Refining a helical minibinder against a bacterial transcriptional regulator

The target, a bacterial transcriptional regulator: MALTSDFKKTIRDRAQNDKSFRQALLIEAVSELLADNLDVAKSLLRDYINATIAFEPLAKKIHKNSKSLQRMFSKSGNPTAESLFSVISVLQEAEGIKLTVSVAH

The starting binder, 77 residues long: SIEELLRRVEREVEYLKRSGDKEGIREFVKYALELVNQLWAYMDANPSDDEETRETQSEQLAKIMVLIRRLLLMASQ

Predicted structure:
Amino acid sequence: MALTSDFKKTIRDRAQNDKSFRQALLIEAVSELLADNLDVAKSLLRDYINATIAFEPLAKKIHKNSKSLQRMFSKSGNPTAESLFSVISVLQEAEGIKLTVSVAH
Amino acid sequence: SIEELLRRVEREVEYLKRSGDKEGIREFVKYALELVNQLWAYMDANPSDDEETRETQSEQLAKIMVLIRRLLLMASQ
Repeated sequence: MALTSDFKKTIRDRAQNDKSFRQALLIEAVSELLADNLDVAKSLLRDYINATIAFEPLAKKIHKNSKSLQRMFSKSGNPTAESLFSVISVLQEAEGIKLTVSVAH
Repeated sequence: SIEELLRRVEREVEYLKRSGDKEGIREFVKYALELVNQLWAYMDANPSDDEETRETQSEQLAKIMVLIRRLLLMASQ
């Protein structure tokens, strides 16, 4: 089996059944965005979404076409800032958390 | 332990940057994913009653998975 498929299965299976892990995963995905690691962040967000809310309900909540949203978060996709922040906002609400930023020295 | 695996994966990121050893990294990722699954199985069989411990474990495992994803992206070049 391809290692990327093994990774995706591993991360999604755990995120579906472990609230503490998927909250930590969401935090780390946002941290990757702040670090300008969009490729990593998109991959993590895709896996989080597929394990939790799914793309179709998410797209409805942010008033976007589901297939278009999926393509934005694909390997070659380049989501807009608006789309990223809308998605993160919905994911925070669904997870029941509020992300804040602090300075690490 | 989870912390030992996190430190090992951090070292492997630096190793790949320095060496370009994509095949060695792919073998490491296979091993790391197997070990992550074993660690989760252990945690499920031996759950901590302490919420802070569970949150720390989750944070460390999330960081491990992020670093593994980074290794996979770097090795796919």

The site is mostly helical. Target L3, F7, I11, F21, V40 and L44 offer nonpolar surface, with charged residues such as R14, E28 and E32 alongside. The binder's second helix runs from target L3 to R14, while its third crosses F7 and F21 and reaches E28, E32 and S43. All structures and outcomes here are computed, and none has been confirmed by experiment. Each mutant is compared with the parent, meaning the best design up to that point.

Making R26L, E59R and A62M together is predicted to disfavor binding. Binder L26 still rests on target L3, and R59 only grazes target A24. M62 reaches past target F21 and A24 to L25 and E28, while binder K63 comes off E28 and R69 trades its hydrogen bond to target S43 for a salt bridge to D47. The methionine may be crowding the third helix, though the three swaps can't be separated.

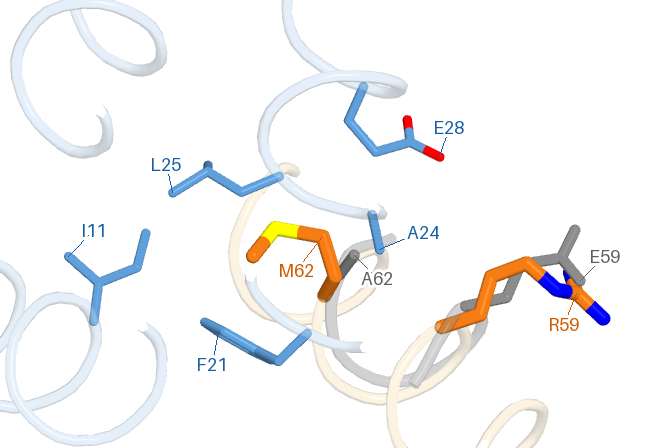
A62M and E59R near target F21, A24, L25 and E28, with old side chains gray, new ones orange and target residues blue. Here and below, any dashes link polar atoms that lie close in one sampled model; the description keeps to bonds found in a majority of the models.

The mutant carrying D44E, S58Y and L72I falls far behind the parent in predicted binding. Glutamate at 44 keeps the charge but loses the salt bridge to target R14, which suggests length matters there. Y58 lies against target D18 instead of S20, and I72 keeps target F7 but lets go of L3.

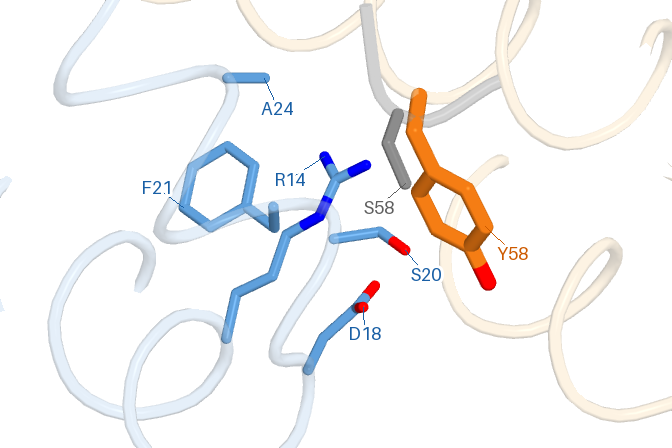
S58Y near target D18, S20 and F21.

L33V would seem to leave predicted affinity lower. Leucine packs against target D6 and F7, whereas valine, a carbon shorter, hardly reaches F7. Being hydrophobic apparently isn't enough here.

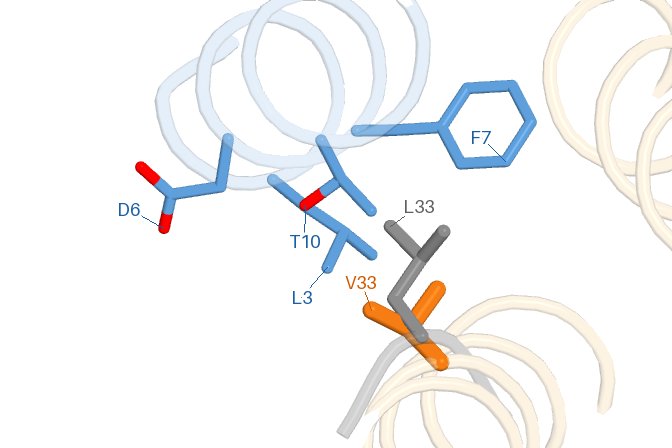
L33V near target D6, F7 and T10.

Binding after S58A is predicted to be stronger. Both side chains sit against target S20, so the contacts don't explain it. Alanine may help by favoring the helix, or by removing a hydroxyl with no partner. This mutant becomes the parent.

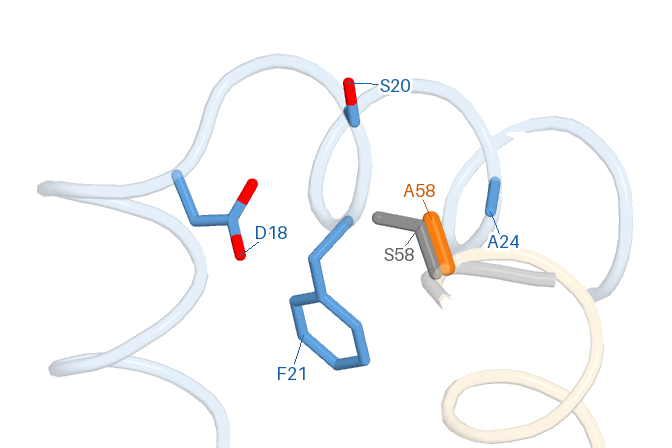
S58A near target S20 and F21.

Relative to that parent, K30Y, A58L, A62L and K63Q together are expected to bind far worse. The parent uses these positions to meet target L3, S20, F21, A24 and E28, but the mutant has no reliably modelled binding arrangement, so there are no new contacts to read. Enlarging both alanines, a helical turn apart, is one possible cause.

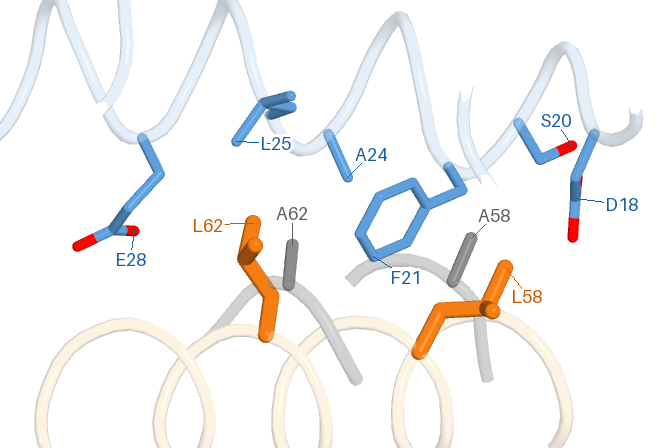
A62L and A58L near target S20, F21 and A24.

The combination of W40F, M65L and R70H favors binding in the prediction. F40 covers target T10, R14 and F21 as tryptophan did, and L65 keeps methionine's contacts with target F7, I11 and F21. H70 replaces a salt bridge to target E32 with a hydrogen bond and adds packing on target N37 and V40. Binder L33 and N37 also pick up target T10. More compact side chains may let the helices settle closer, though no one swap can take the credit. All three carry forward.

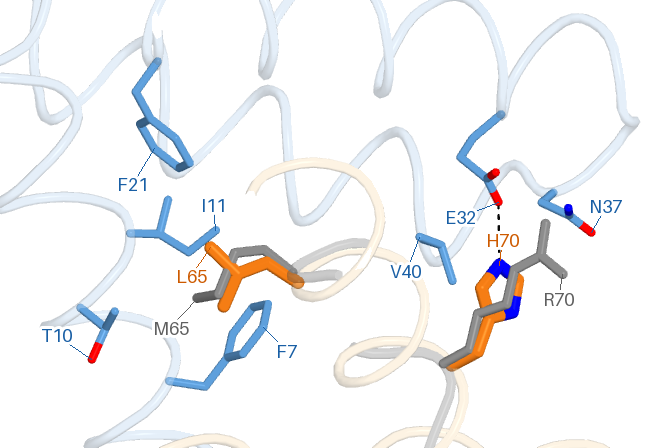
M65L and R70H near target F7, I11, F21, E32, N37 and V40.

A binder with R54S, A62L and L72F is predicted to underperform the parent by a wide margin. Position 54 only skims target S20 either way, and F72 keeps target L3 and F7. L62 extends from target A24 to F21 and L25, while binder K63 loses its packing and salt bridge with target E28. As with methionine, a larger residue at 62 gains contacts while its neighbor loses them.

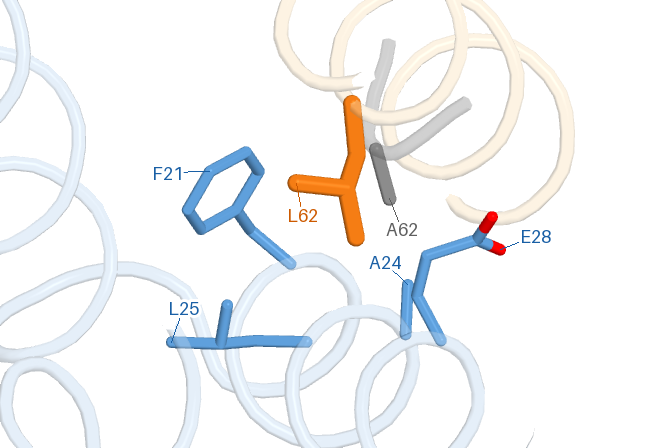
A62L near target F21, A24, L25 and E28.

Together, E27R, K30A, R69K and L73I appear to raise predicted affinity. Position 27 has no stable target contact before or after, and A30 largely withdraws from target L3. R69 sat near the like charge of target R46. K69 avoids that, keeps target F7, V40 and the hydrogen bond to S43, and adds L44 and a salt bridge to D47. I73 packs against target D39 and V40, which leucine only brushed. The third-helix swaps are the likelier contributors, and all four join the parent.

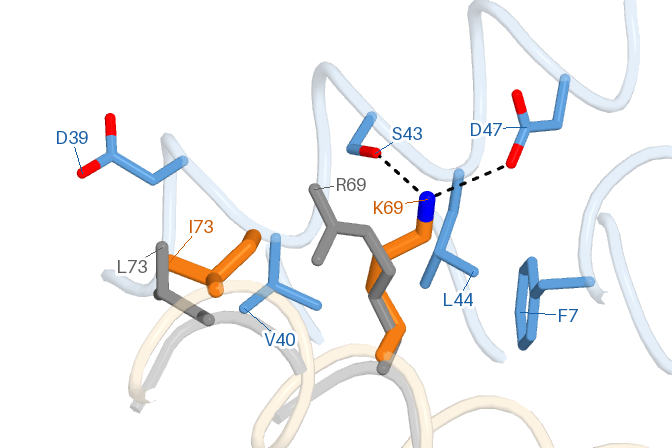
R69K and L73I near target D39, V40, S43, L44 and D47.

Predicted binding after R26G, V29A and Y42E is about the same, so the parent stays. Binder positions 26 and 29 lose most of their hold on target L3, though A30 moves onto it, and 42 stays off the interface. This edge seems forgiving.

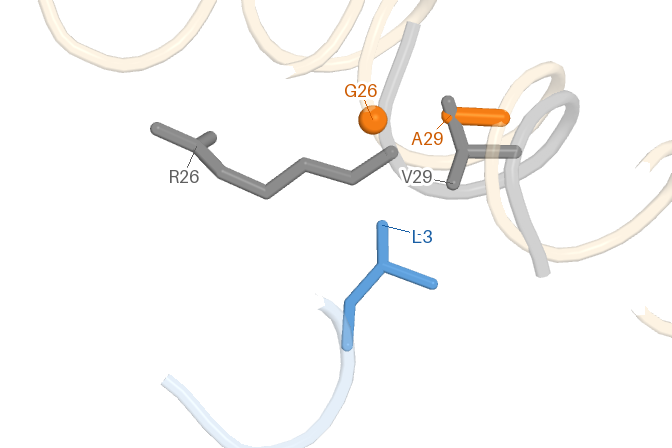
R26G and V29A near target L3.

Compared with the parent, L33Y, R54K, A58N and L72F probably bind worse, going by the prediction. K54 gains a salt bridge to target D18, and N58 hydrogen-bonds to target D18 and S20. However, Y33 keeps only target F7, dropping D6 and T10, and F72 leaves target L3 and F7 to graze T4. The new polar contacts don't appear to repay the lost packing.

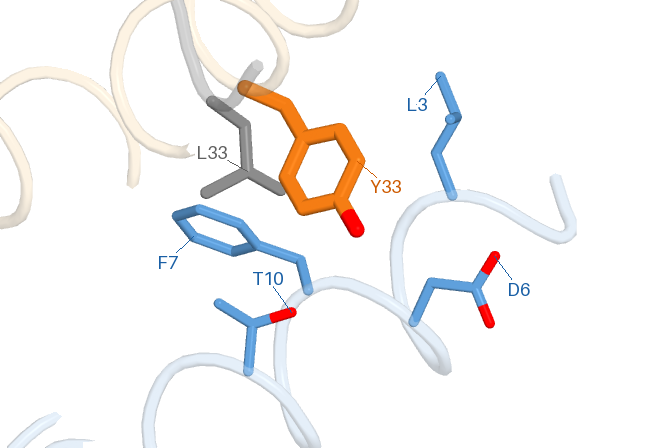
L33Y near target D6, F7 and T10.

Introducing V29Y, F40N and K63R has a roughly neutral predicted effect, and none is kept. N40 gives up target F21 but hydrogen-bonds to R14. Y29 adds target M1 and a hydrogen bond to the backbone of A2, and R63 preserves the salt bridge to target E28. These gains may offset the losses, which include binder L33 slipping off target D6 and T10.

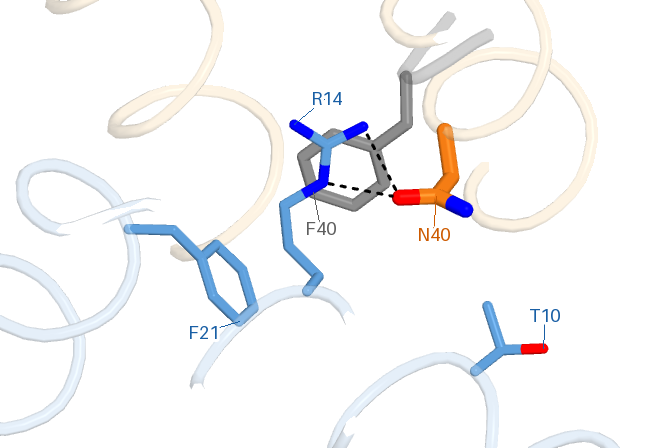
F40N near target T10, R14 and F21.

The A62Y mutant trails the parent badly in modelled binding. Alanine touches just target A24, while tyrosine adds S20 and F21 and hydrogen-bonds to the F21 backbone. But binder A58 comes off target S20, and K63 stops packing on target E28. As a lone swap, this is good evidence that bulk at 62 displaces the surrounding helix, in line with the methionine and leucine mutants.

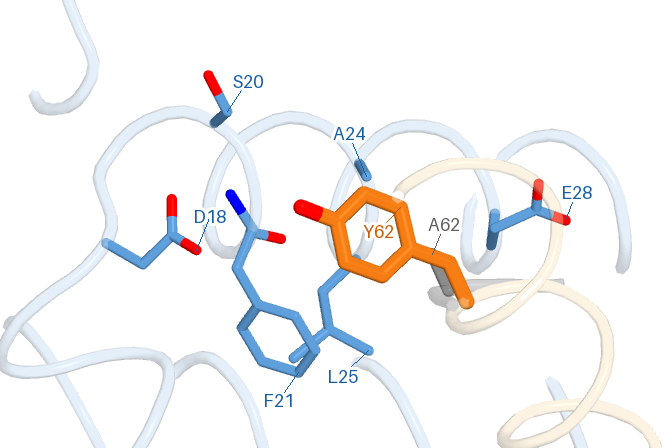
A62Y near target S20, F21, A24 and E28.

D21T, R26G, L39Q and E59K seem to leave predicted affinity where it was, so the parent is unchanged. Binder positions 21 and 39 have no lasting target contact, and G26 again loosens the grip on target L3. K59 removes a like-charge pairing with target E28 but scarcely touches it, so that repulsion may cost little.

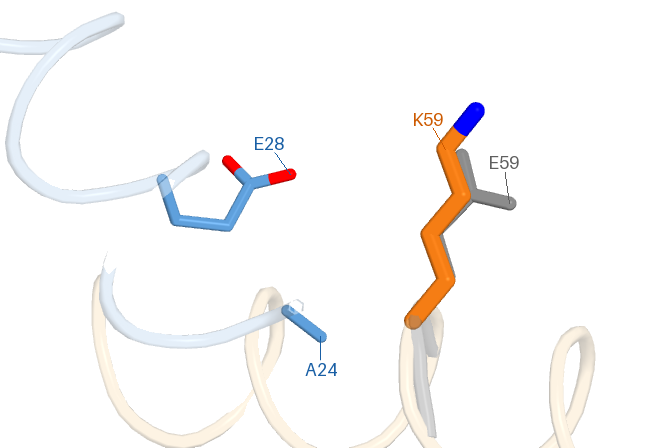
E59K near target A24 and E28.

With A30G, L33A, R54Q and K69E, binding is expected to be much weaker. Positions 30 and 54 remain marginal, and A33 keeps only target F7. E69 still hydrogen-bonds to target S43 and finds a salt bridge to K8, but it loses F7 and L44 and puts a negative charge beside D47. The charge reversal and the shortening at 33 could both contribute.

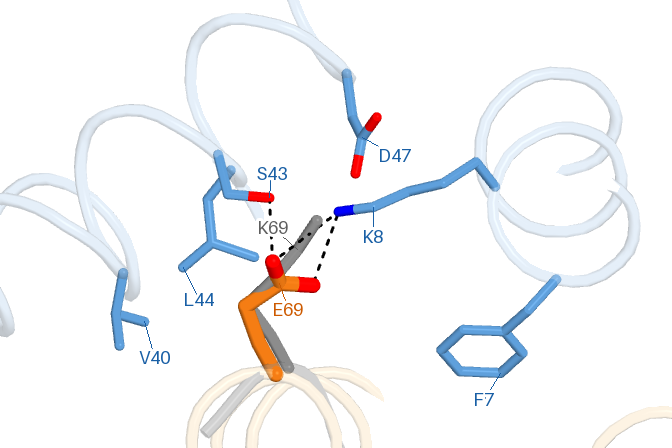
K69E near target K8, S43, L44 and D47.

Against the parent, A58R is predicted to bind about equally, and it isn't kept. Arginine adds target D18 and F21 to alanine's contact with S20. Its salt bridge to D18 may be canceled by the nearby positive charge of target R14. Evidently 58 can accommodate a long, flexible side chain.

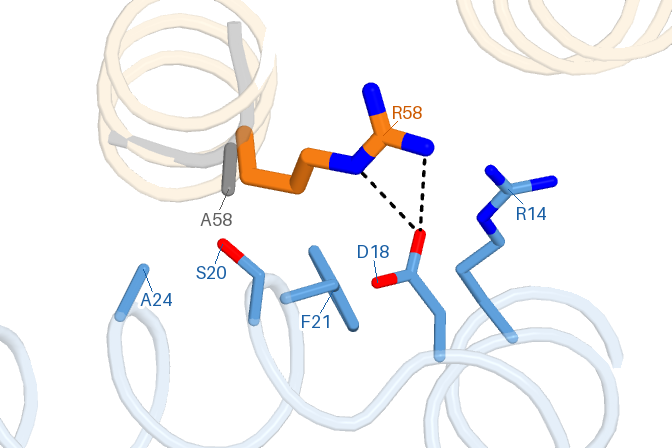
A58R near target R14, D18, S20 and F21.

Combining R26V, L61W and L65I strongly disfavors predicted binding. V26 hardly meets target L3. W61 packs on target F21, which leucine only grazed, and I65 adds target I11 to F7 and F21. Meanwhile binder F40 loses target F21, and K63 its packing on target E28. The large ring or the beta-branched isoleucine may disturb the fit around F21.

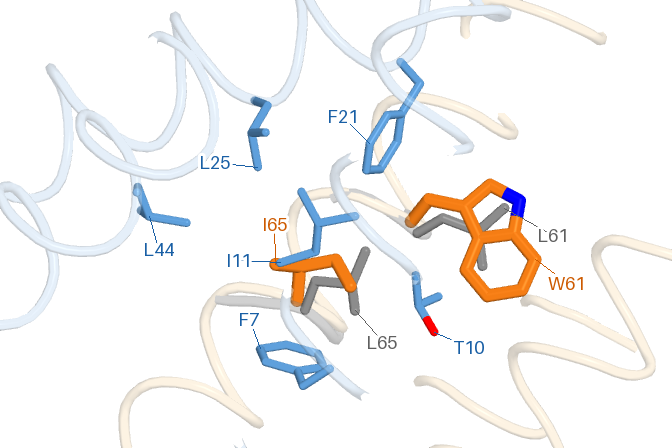
L65I and L61W near target F7, I11 and F21.

The version with L33I, V36T and F40H underperforms the parent in the prediction. I33 holds target D6 and F7 but loses T10, which position 36 only brushes before and after. H40 keeps target R14 while losing T10 and F21, without the hydrogen bonds asparagine made. Thinner packing over T10 is a plausible cause.

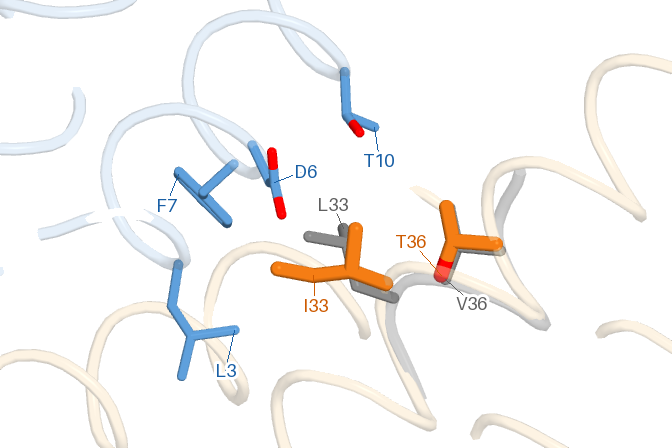
L33I and V36T near target D6, F7 and T10.

L33K, D44Q and E55H look to lower predicted affinity. K33 retains only target F7, and neutral Q44 gives up the salt bridge to target R14. H55 gains a hydrogen bond to target S20, apparently too little to compensate.

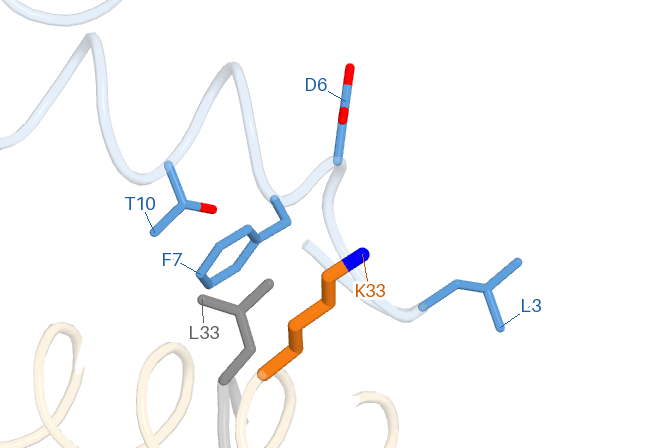
L33K near target D6, F7 and T10.

The best design overall carries E27R, K30A, W40F, S58A, M65L, R69K, R70H and L73I. It has a confidently modelled interface and is predicted to bind far better than the starting binder.

Its sequence: SIEELLRRVEREVEYLKRSGDKEGIRRFVAYALELVNQLFAYMDANPSDDEETRETQAEQLAKILVLIKHLLIMASQ

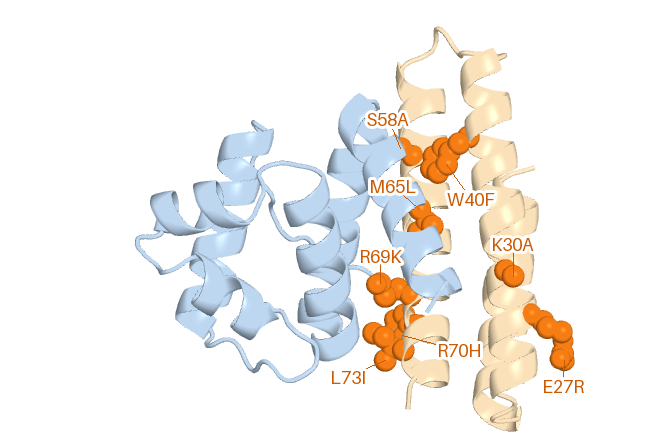
The final complex, with the target pale blue, the binder pale orange and side chains that differ from the start as orange spheres.

For this target, the predictions favor close-fitting nonpolar side chains over target F7, T10 and F21, supplied by binder L33, F40, L65, I68 and L72. Every mutant that replaces L33 fares worse, although only valine is tested alone. Position 62 does best as alanine against target A24, and 58 prefers alanine to serine but tolerates arginine.

Around that core, the favored design pairs binder D44 with target R14, a positive residue at 63 with E28, K69 with S43 and D47, H70 with E32, and I73 with D39 and V40. Most of these preferences come from grouped swaps, so they are less certain. Binder positions 26, 29 and 59 look flexible. The predictions argue against bulk at 62 above all, and more tentatively against an acid at 69, replacing D44, or putting aromatic rings at 61 and 72. Extra contacts are a poor bargain when they pull neighboring residues off the target.